How does a binder grip a surface where greasy side chains lie among carboxylates? Nonpolar groups gain from burial, while acids pay for losing their water. That was the problem posed by a site, largely on β-strands, of an outer membrane protein beta-barrel domain-containing protein from Alteromonadales.

The target sequence: MMKKTLLALVLAGTSFASQANWQAGVGYVNLSDSEGGDSISLNALVGSLGYKFKTGDNFYLVPELRLGTGVGDDELYGAKIEVESFTALSLRGQYDLESGLYIYGAPSYANLEVKASAYGESASEDEWEFGLGGGVGYNFSNAMLAELSYEQFDGVDVVSLAVKFDF

The starting nanobody: DVQLVESGGGLVQPGGSLRLSCAASGDDFKFRSMGWYRQAPGKQRELVATIIGPAIVYYADSVKGRFTISRDNAKNTVYLQMNSLRPEDTAVYYCNAGAFRPFSFGSSYWGQGTLVTVSS

The predicted pose of the binder on its target:
Amino acid sequence: MMKKTLLALVLAGTSFASQANWQAGVGYVNLSDSEGGDSISLNALVGSLGYKFKTGDNFYLVPELRLGTGVGDDELYGAKIEVESFTALSLRGQYDLESGLYIYGAPSYANLEVKASAYGESASEDEWEFGLGGGVGYNFSNAMLAELSYEQFDGVDVVSLAVKFDF
Amino acid sequence: DVQLVESGGGLVQPGGSLRLSCAASGDDFKFRSMGWYRQAPGKQRELVATIIGPAIVYYADSVKGRFTISRDNAKNTVYLQMNSLRPEDTAVYYCNAGAFRPFSFGSSYWGQGTLVTVSS
């Protein structure tokens, strides 16, 4: 599953000449869940690729694909928990503000695969879930921008900080 | 939601045995970590044993060699076999279920507890 998704992203990324409508990036992502009185937090590196469709003076619709893998782990009840993979499909509604700032909101459909391990044994599980989120960004150079995001997928909060490139 | 129902507690003499059961209802059980905790009067709740998946098992030092945790995924049930019981094992025993799903991996659920009394 994950290898085919990564291949599709790579193929899509290599097929398009730039018109400054494409947006790609890399981000550091924190996934946390504090329901039920326990708190756990996992981190991931996530790559993104999106295409900006202008639909108004300052408004864009941006389909986006994200793929990521876990960084580090956390512990729950004696077992190490870590992200194996994260995949998300989003449709962003983005509004550009003055001075290079923008905001967006997006529904997303994401797959999260987690692995639990202890004493040389492990088990993995993945799940698709709908989520909603949004963020703010700043275009700090001609083609580079930074983005801070928050999303919620059922019981998991996702906070991201990304650097992106228009091309 | 997951609901947990413990059973098998009771009064037993020192050196005796009891088997606790915890039946889980709700979603798929196989990925969930399951464990037993106990709380003696006036003490903090402490971990007794935990099982993750088919075979990853941890025991507290105070029960190692005397207690055995196991699970039956077909019945969504976890068991705690308690042998060579001592008065110090007297407590309310609680079943716990940890992370079940990727998008709910920090969630935990508790049963209402079953009393175990070890007394002459």

Every structure here, and every gain, loss or tie, was estimated by computation rather than measured. Residues are numbered sequentially along each chain, without an antibody numbering scheme, and edits always refer to the binder.

At the outset, CDR3 supplied most of the interface. Its R101 formed salt bridges with target E127 and D154, P102 lay on target L112, V114 and E125 through E127, and F103 sat among target A110, L112, F153 and V156. Binder F105 covered target L31 through D33, I40 and L42. In CDR1, F31 touched target V114, S124 and E125, while I56 in CDR2 reached target S117, A118 and E121. Each step was compared with the working design, the best found up to that point.

The first step, F31I+P102K+F105G+G106L, gave weaker predicted binding. The variant could not be placed reliably, so its new contacts were unknown. It removed two aromatic rings and a proline that had all rested on the target, a plausible cost, though no single edit could be blamed.

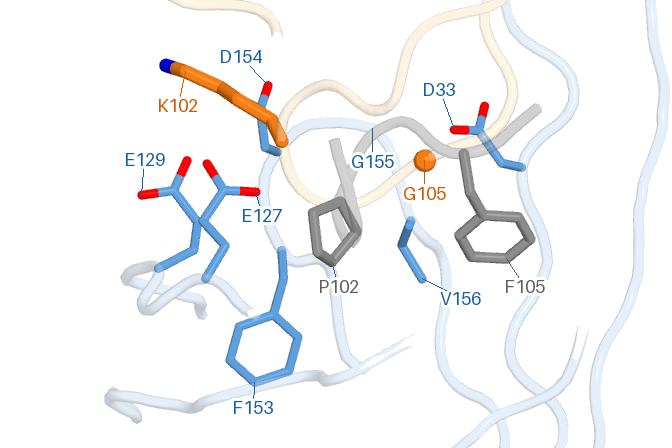
P102K and F105G, overlaid on the earlier design's pose near target D33, E127 and F153, with old side chains gray, new ones orange and target residues blue. Dashes in these pictures mark polar contacts in a single prediction; some don't hold up in repeat predictions, and the text doesn't count them.

With N96F, predicted binding was essentially unchanged. The asparagine, at the base of CDR3, had made no lasting contact, and the phenylalanine reached target Y77. That aromatic contact apparently added little, and the edit was dropped.

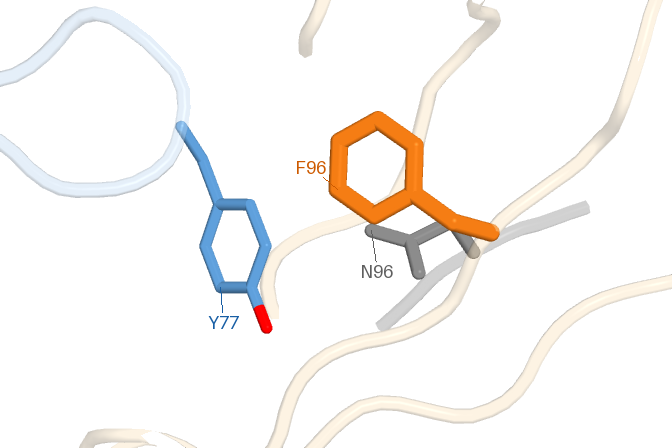
N96F beside target Y77.

I56V+N96R+F103L+S107R weakened predicted binding and left the pose uncertain. Binder N96 and S107 had contributed little contact, but F103 had been surrounded by target residues. Leucine may have filled that space poorly, although the other edits, including two new positive charges, could also have mattered.

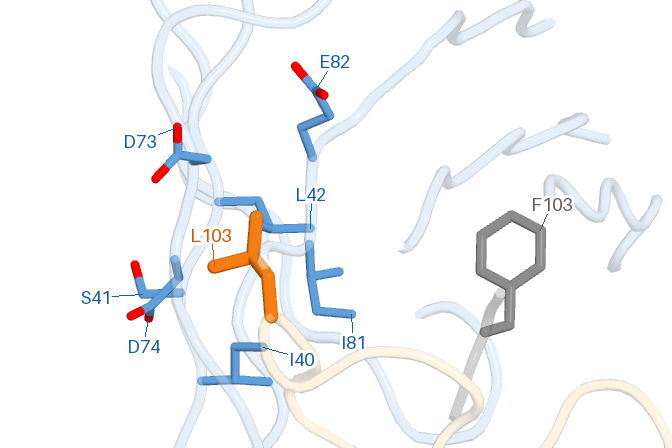
F103L, overlaid on the earlier design's pose, with target I40, L42 and I81.

Next came R32F+F103W, and predicted binding was stronger. In CDR1, an arginine with no steady partner became a phenylalanine against target A116. W103 kept most of the old ring's neighbors, added target L31 and F86, and hydrogen-bonded to the backbone of target A110 and E127. Binder Y58 and F100 also picked up target Y119 and V114, respectively. More nonpolar burial probably helped, and both edits entered the working design.

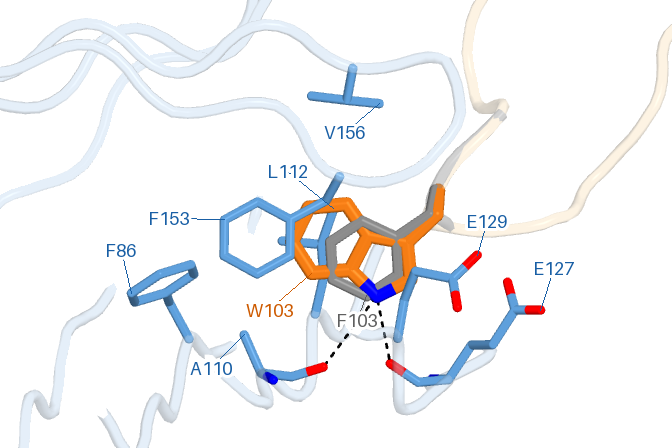
F103W among target F86, A110, L112, E127 and F153.

For G98L+P102L, predicted binding came out weaker, with no dependable pose. Binder G98 had only grazed target Y77, whereas P102 had lain closely along the strands around target L112 and E127. Either leucine might have crowded the interface or reshaped CDR3.

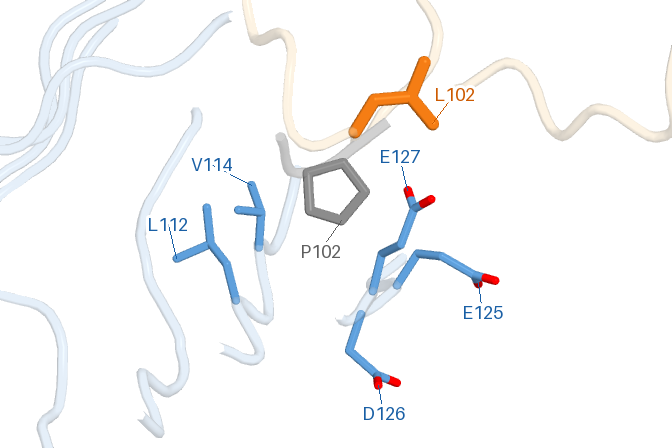
P102L with target L112, V114 and E125 through E127.

G98L alone left predicted binding about level. The leucine met target L76, but binder I56 lost target Y119, and W103 lost its hydrogen bond to target A110, so gains and losses may have canceled. The edit was not kept here, but it pointed to P102L as the likely trouble in the preceding pair.

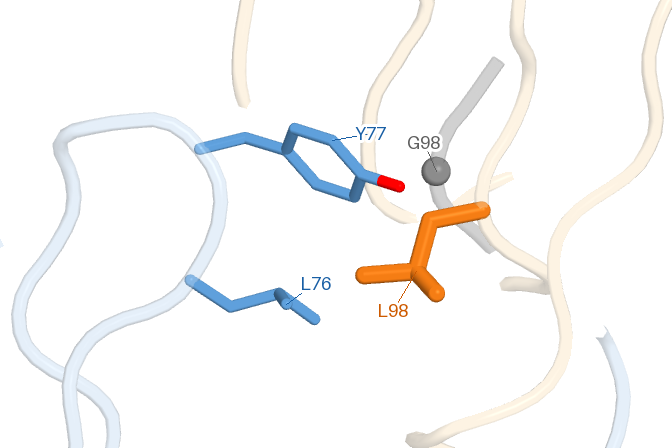
G98L next to target L76 and Y77.

P102G also made little difference to predicted binding. Glycine only brushed the residues that proline had covered. Binder F105 took over target V114 from F100, and R101 lost its salt bridge to target D154. Position 102 thus seemed to tolerate a smaller residue better than a larger one. Proline stayed.

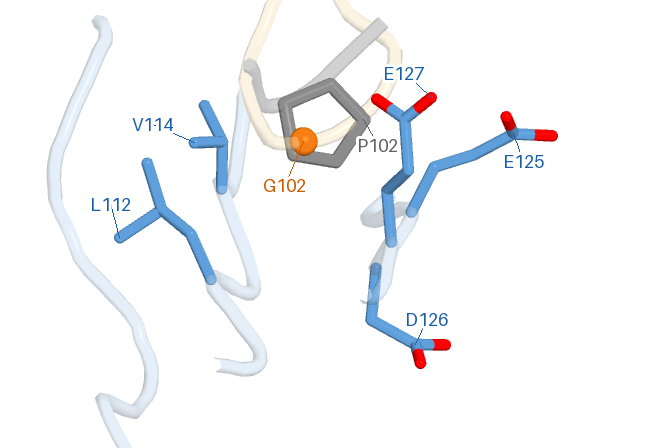
P102G opposite target L112, V114 and E125 through E127.

The step I56N+Y58V+F105N produced weaker predicted binding, and no trustworthy pose emerged. Binder I56 and Y58 had both leaned on target Y119, and F105 had covered target L31, I40, L42 and V156. A small polar amide would suit that greasy patch poorly, though the CDR2 edits might have shared the cost.

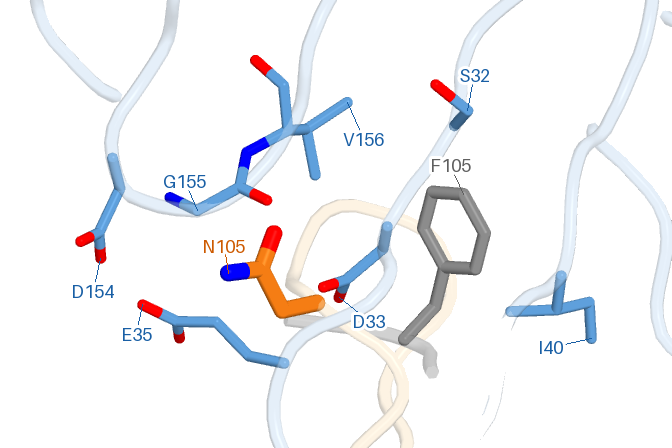
F105N, overlaid on the earlier design's pose, near target D33, I40 and V156.

After I56L+P102D+W103I+S108N, predicted binding was much weaker, again without a reliable pose. The edits removed the broadly packed tryptophan and replaced S108, which had hydrogen-bonded to target D38. They also put a carboxylate where proline had faced target E125, D126 and E127. Lost packing and charge repulsion were both reasonable suspects.

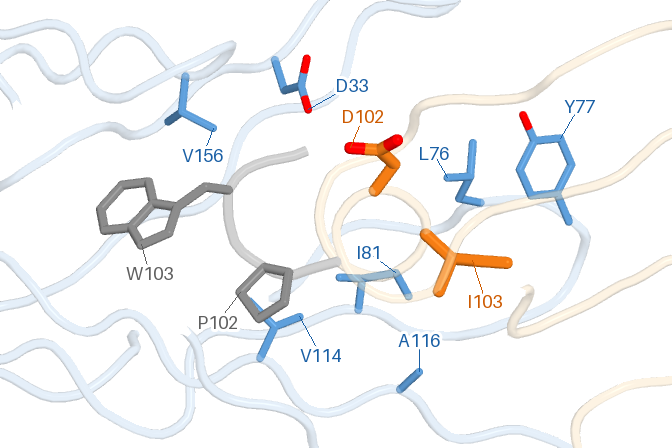
W103I and P102D, overlaid on the earlier design's pose, with target L76, Y77, V114 and V156.

S108F had no clear effect on predicted binding. Serine had touched target Y77 and bonded to D38; phenylalanine gave up that bond and lay against target L76 and Y77, while binder Y37 also reached Y77. The trade looked even, and serine remained.

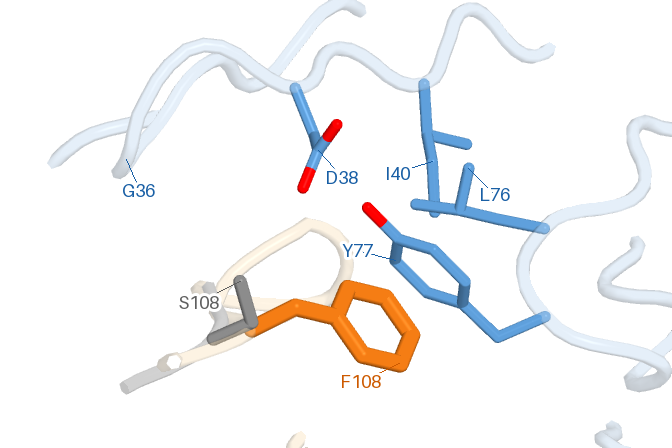
S108F near target D38, L76 and Y77.

I56N+F100I+G106L made predicted binding stronger. N56 stayed against target E121 and now hydrogen-bonded to the backbone of target Y119. Where F100 had touched only target V114, the branched I100 also reached A116 and A123 through E125. L106 found target L76, Y77 and I81, and binder F32 spread onto target S117, A118 and S122.

Meanwhile, R101 lost both salt bridges and W103 lost target F86, suggesting that the new packing outweighed those contacts. All three edits were carried forward, although I56N and G106L had each appeared earlier in an unsuccessful combination.

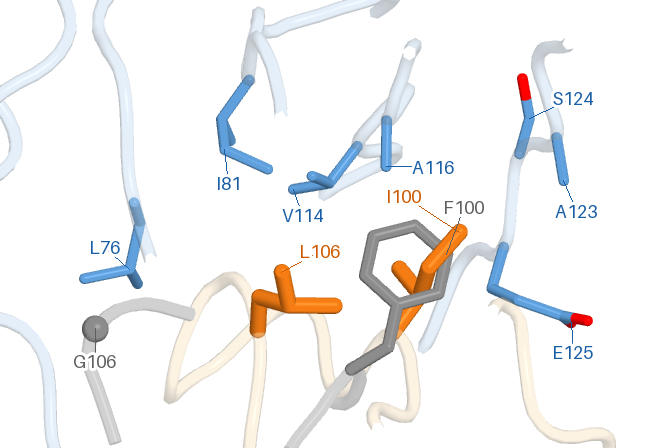
F100I and G106L with target L76, I81, V114, A116 and A123.

G98L was then tried on this new background, and predicted binding was stronger. Glycine had held no steady contact; leucine now packed against target Y77, which binder L106 released, and F105 regained target L112. The edit was kept. Its value evidently depended on its surroundings, perhaps because the altered CDR3 presented it differently.

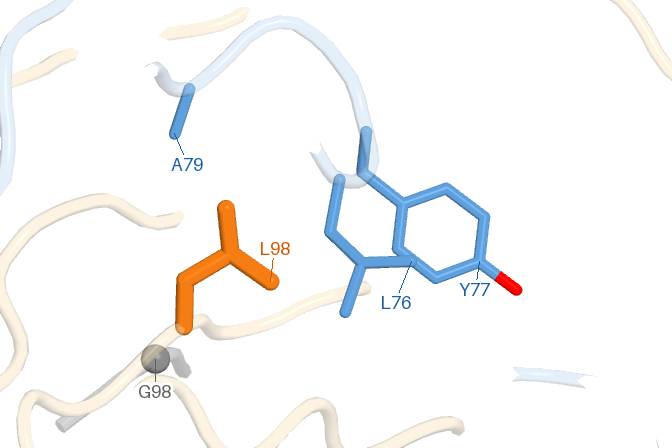
G98L with target L76, Y77 and A79.

With I52L+S104N+F105I+S108K, predicted binding became much weaker. L52 kept target A118 but lost Y119 and E121, and I105 no longer reached target L31, S32 or L112. Binder L106 lost target I81, while position 104 remained peripheral. K108 did form a salt bridge with target D38, and W103 recovered some contacts, but these apparently could not repay the lost packing.

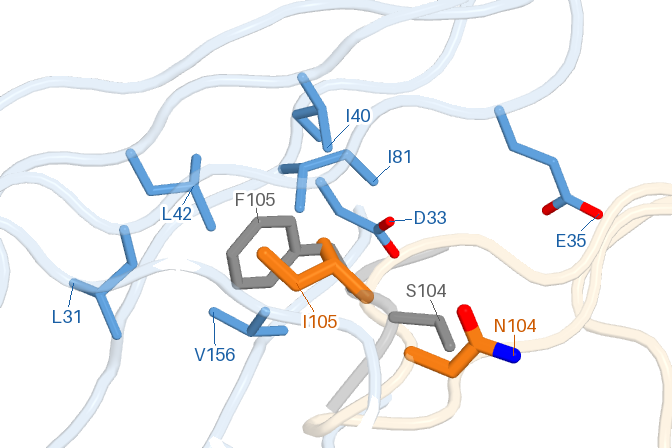
F105I and S104N near target L31, D33, I40 and L42.

K30G+I52V+V57K+S107I yielded stronger predicted binding. V52 touched the same target residues as isoleucine had, A118, Y119 and E121, and the other three positions had no steady contact before or after. The contacts did not explain this gain. All four edits joined the working design.

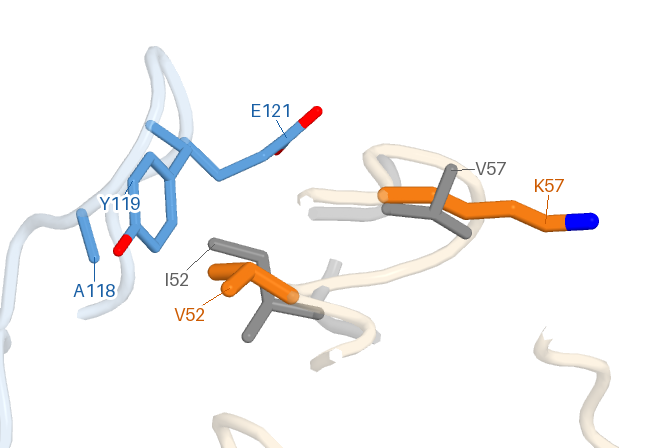
I52V and V57K with target A118, Y119 and E121.

Predicted binding was much weaker for F32I+T50M+V52M+Y58W. Binder F32 had spanned target A79, A116 through A118, S122 and A123, but isoleucine retained only A116. M50 and W58 both lost target Y119, and M52 touched Y119 alone. The flat ring and compact CDR2 side chains had probably fitted this turn better than their replacements did.

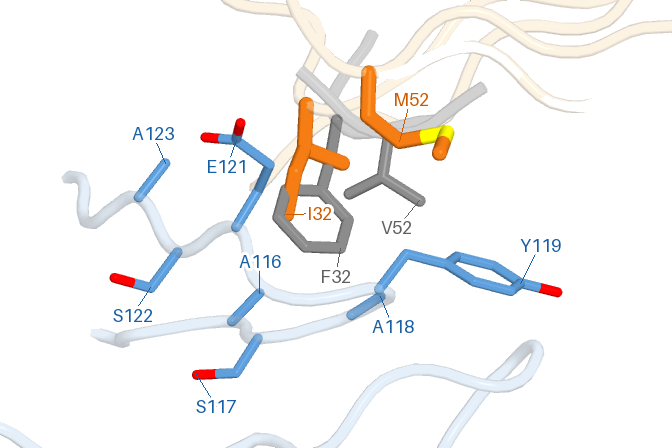
F32I and V52M along target A116 through Y119 and E121 through A123.

Y58M+W103N led to weaker predicted binding. M58 still rested on target Y119, but N103 made only glancing contacts where tryptophan had packed against target A110, L112 and F153. Binder I100 also lost target V114, and P102 lost target L112. Losing the large ring was the likelier cause, though it was not tested alone.

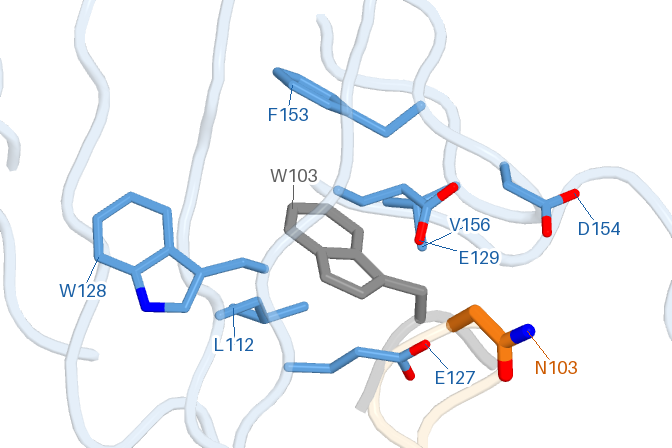
W103N near target L112, E127, F153 and V156.

The best design overall therefore carried K30G+R32F+I52V+I56N+V57K+G98L+F100I+F103W+G106L+S107I. Its modelled interface was confident, and its predicted binding was much stronger than the starting nanobody's.

Its sequence: DVQLVESGGGLVQPGGSLRLSCAASGDDFGFFSMGWYRQAPGKQRELVATIVGPANKYYADSVKGRFTISRDNAKNTVYLQMNSLRPEDTAVYYCNALAIRPWSFLISYWGQGTLVTVSS

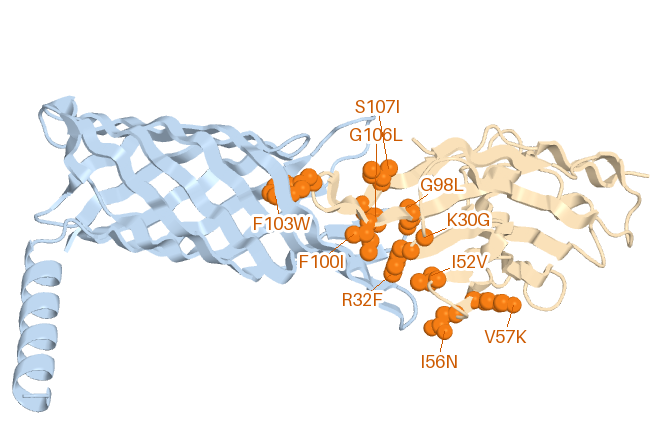
The whole final complex, with the target pale blue, the binder pale orange and side chains that differ from the start as orange spheres.

What, then, did this target want? The predictions favored large aromatics at binder 103 and 105: tryptophan over target A110, L112 and F153, and phenylalanine over target L31, I40 and L42. They favored another flat ring at binder 32, across the small residues around target A116. Aliphatic side chains suited the rest of CDR3, with I100 on target V114 and A116, L106 on target L76 and I81, and, in their company, L98 on target Y77. Around target Y119, the preferred CDR2 combined compact T50 and V52 with Y58 and a backbone hydrogen bond from N56.

The predictions argued against smaller replacements for the rings at 32, 103 and 105, and against bulk or charge at 102, where proline or glycine served. Most of that evidence came from combined edits. Despite the site's many acids, salt bridges appeared dispensable, and the predictions leaned toward closely fitted nonpolar packing supported by a few hydrogen bonds.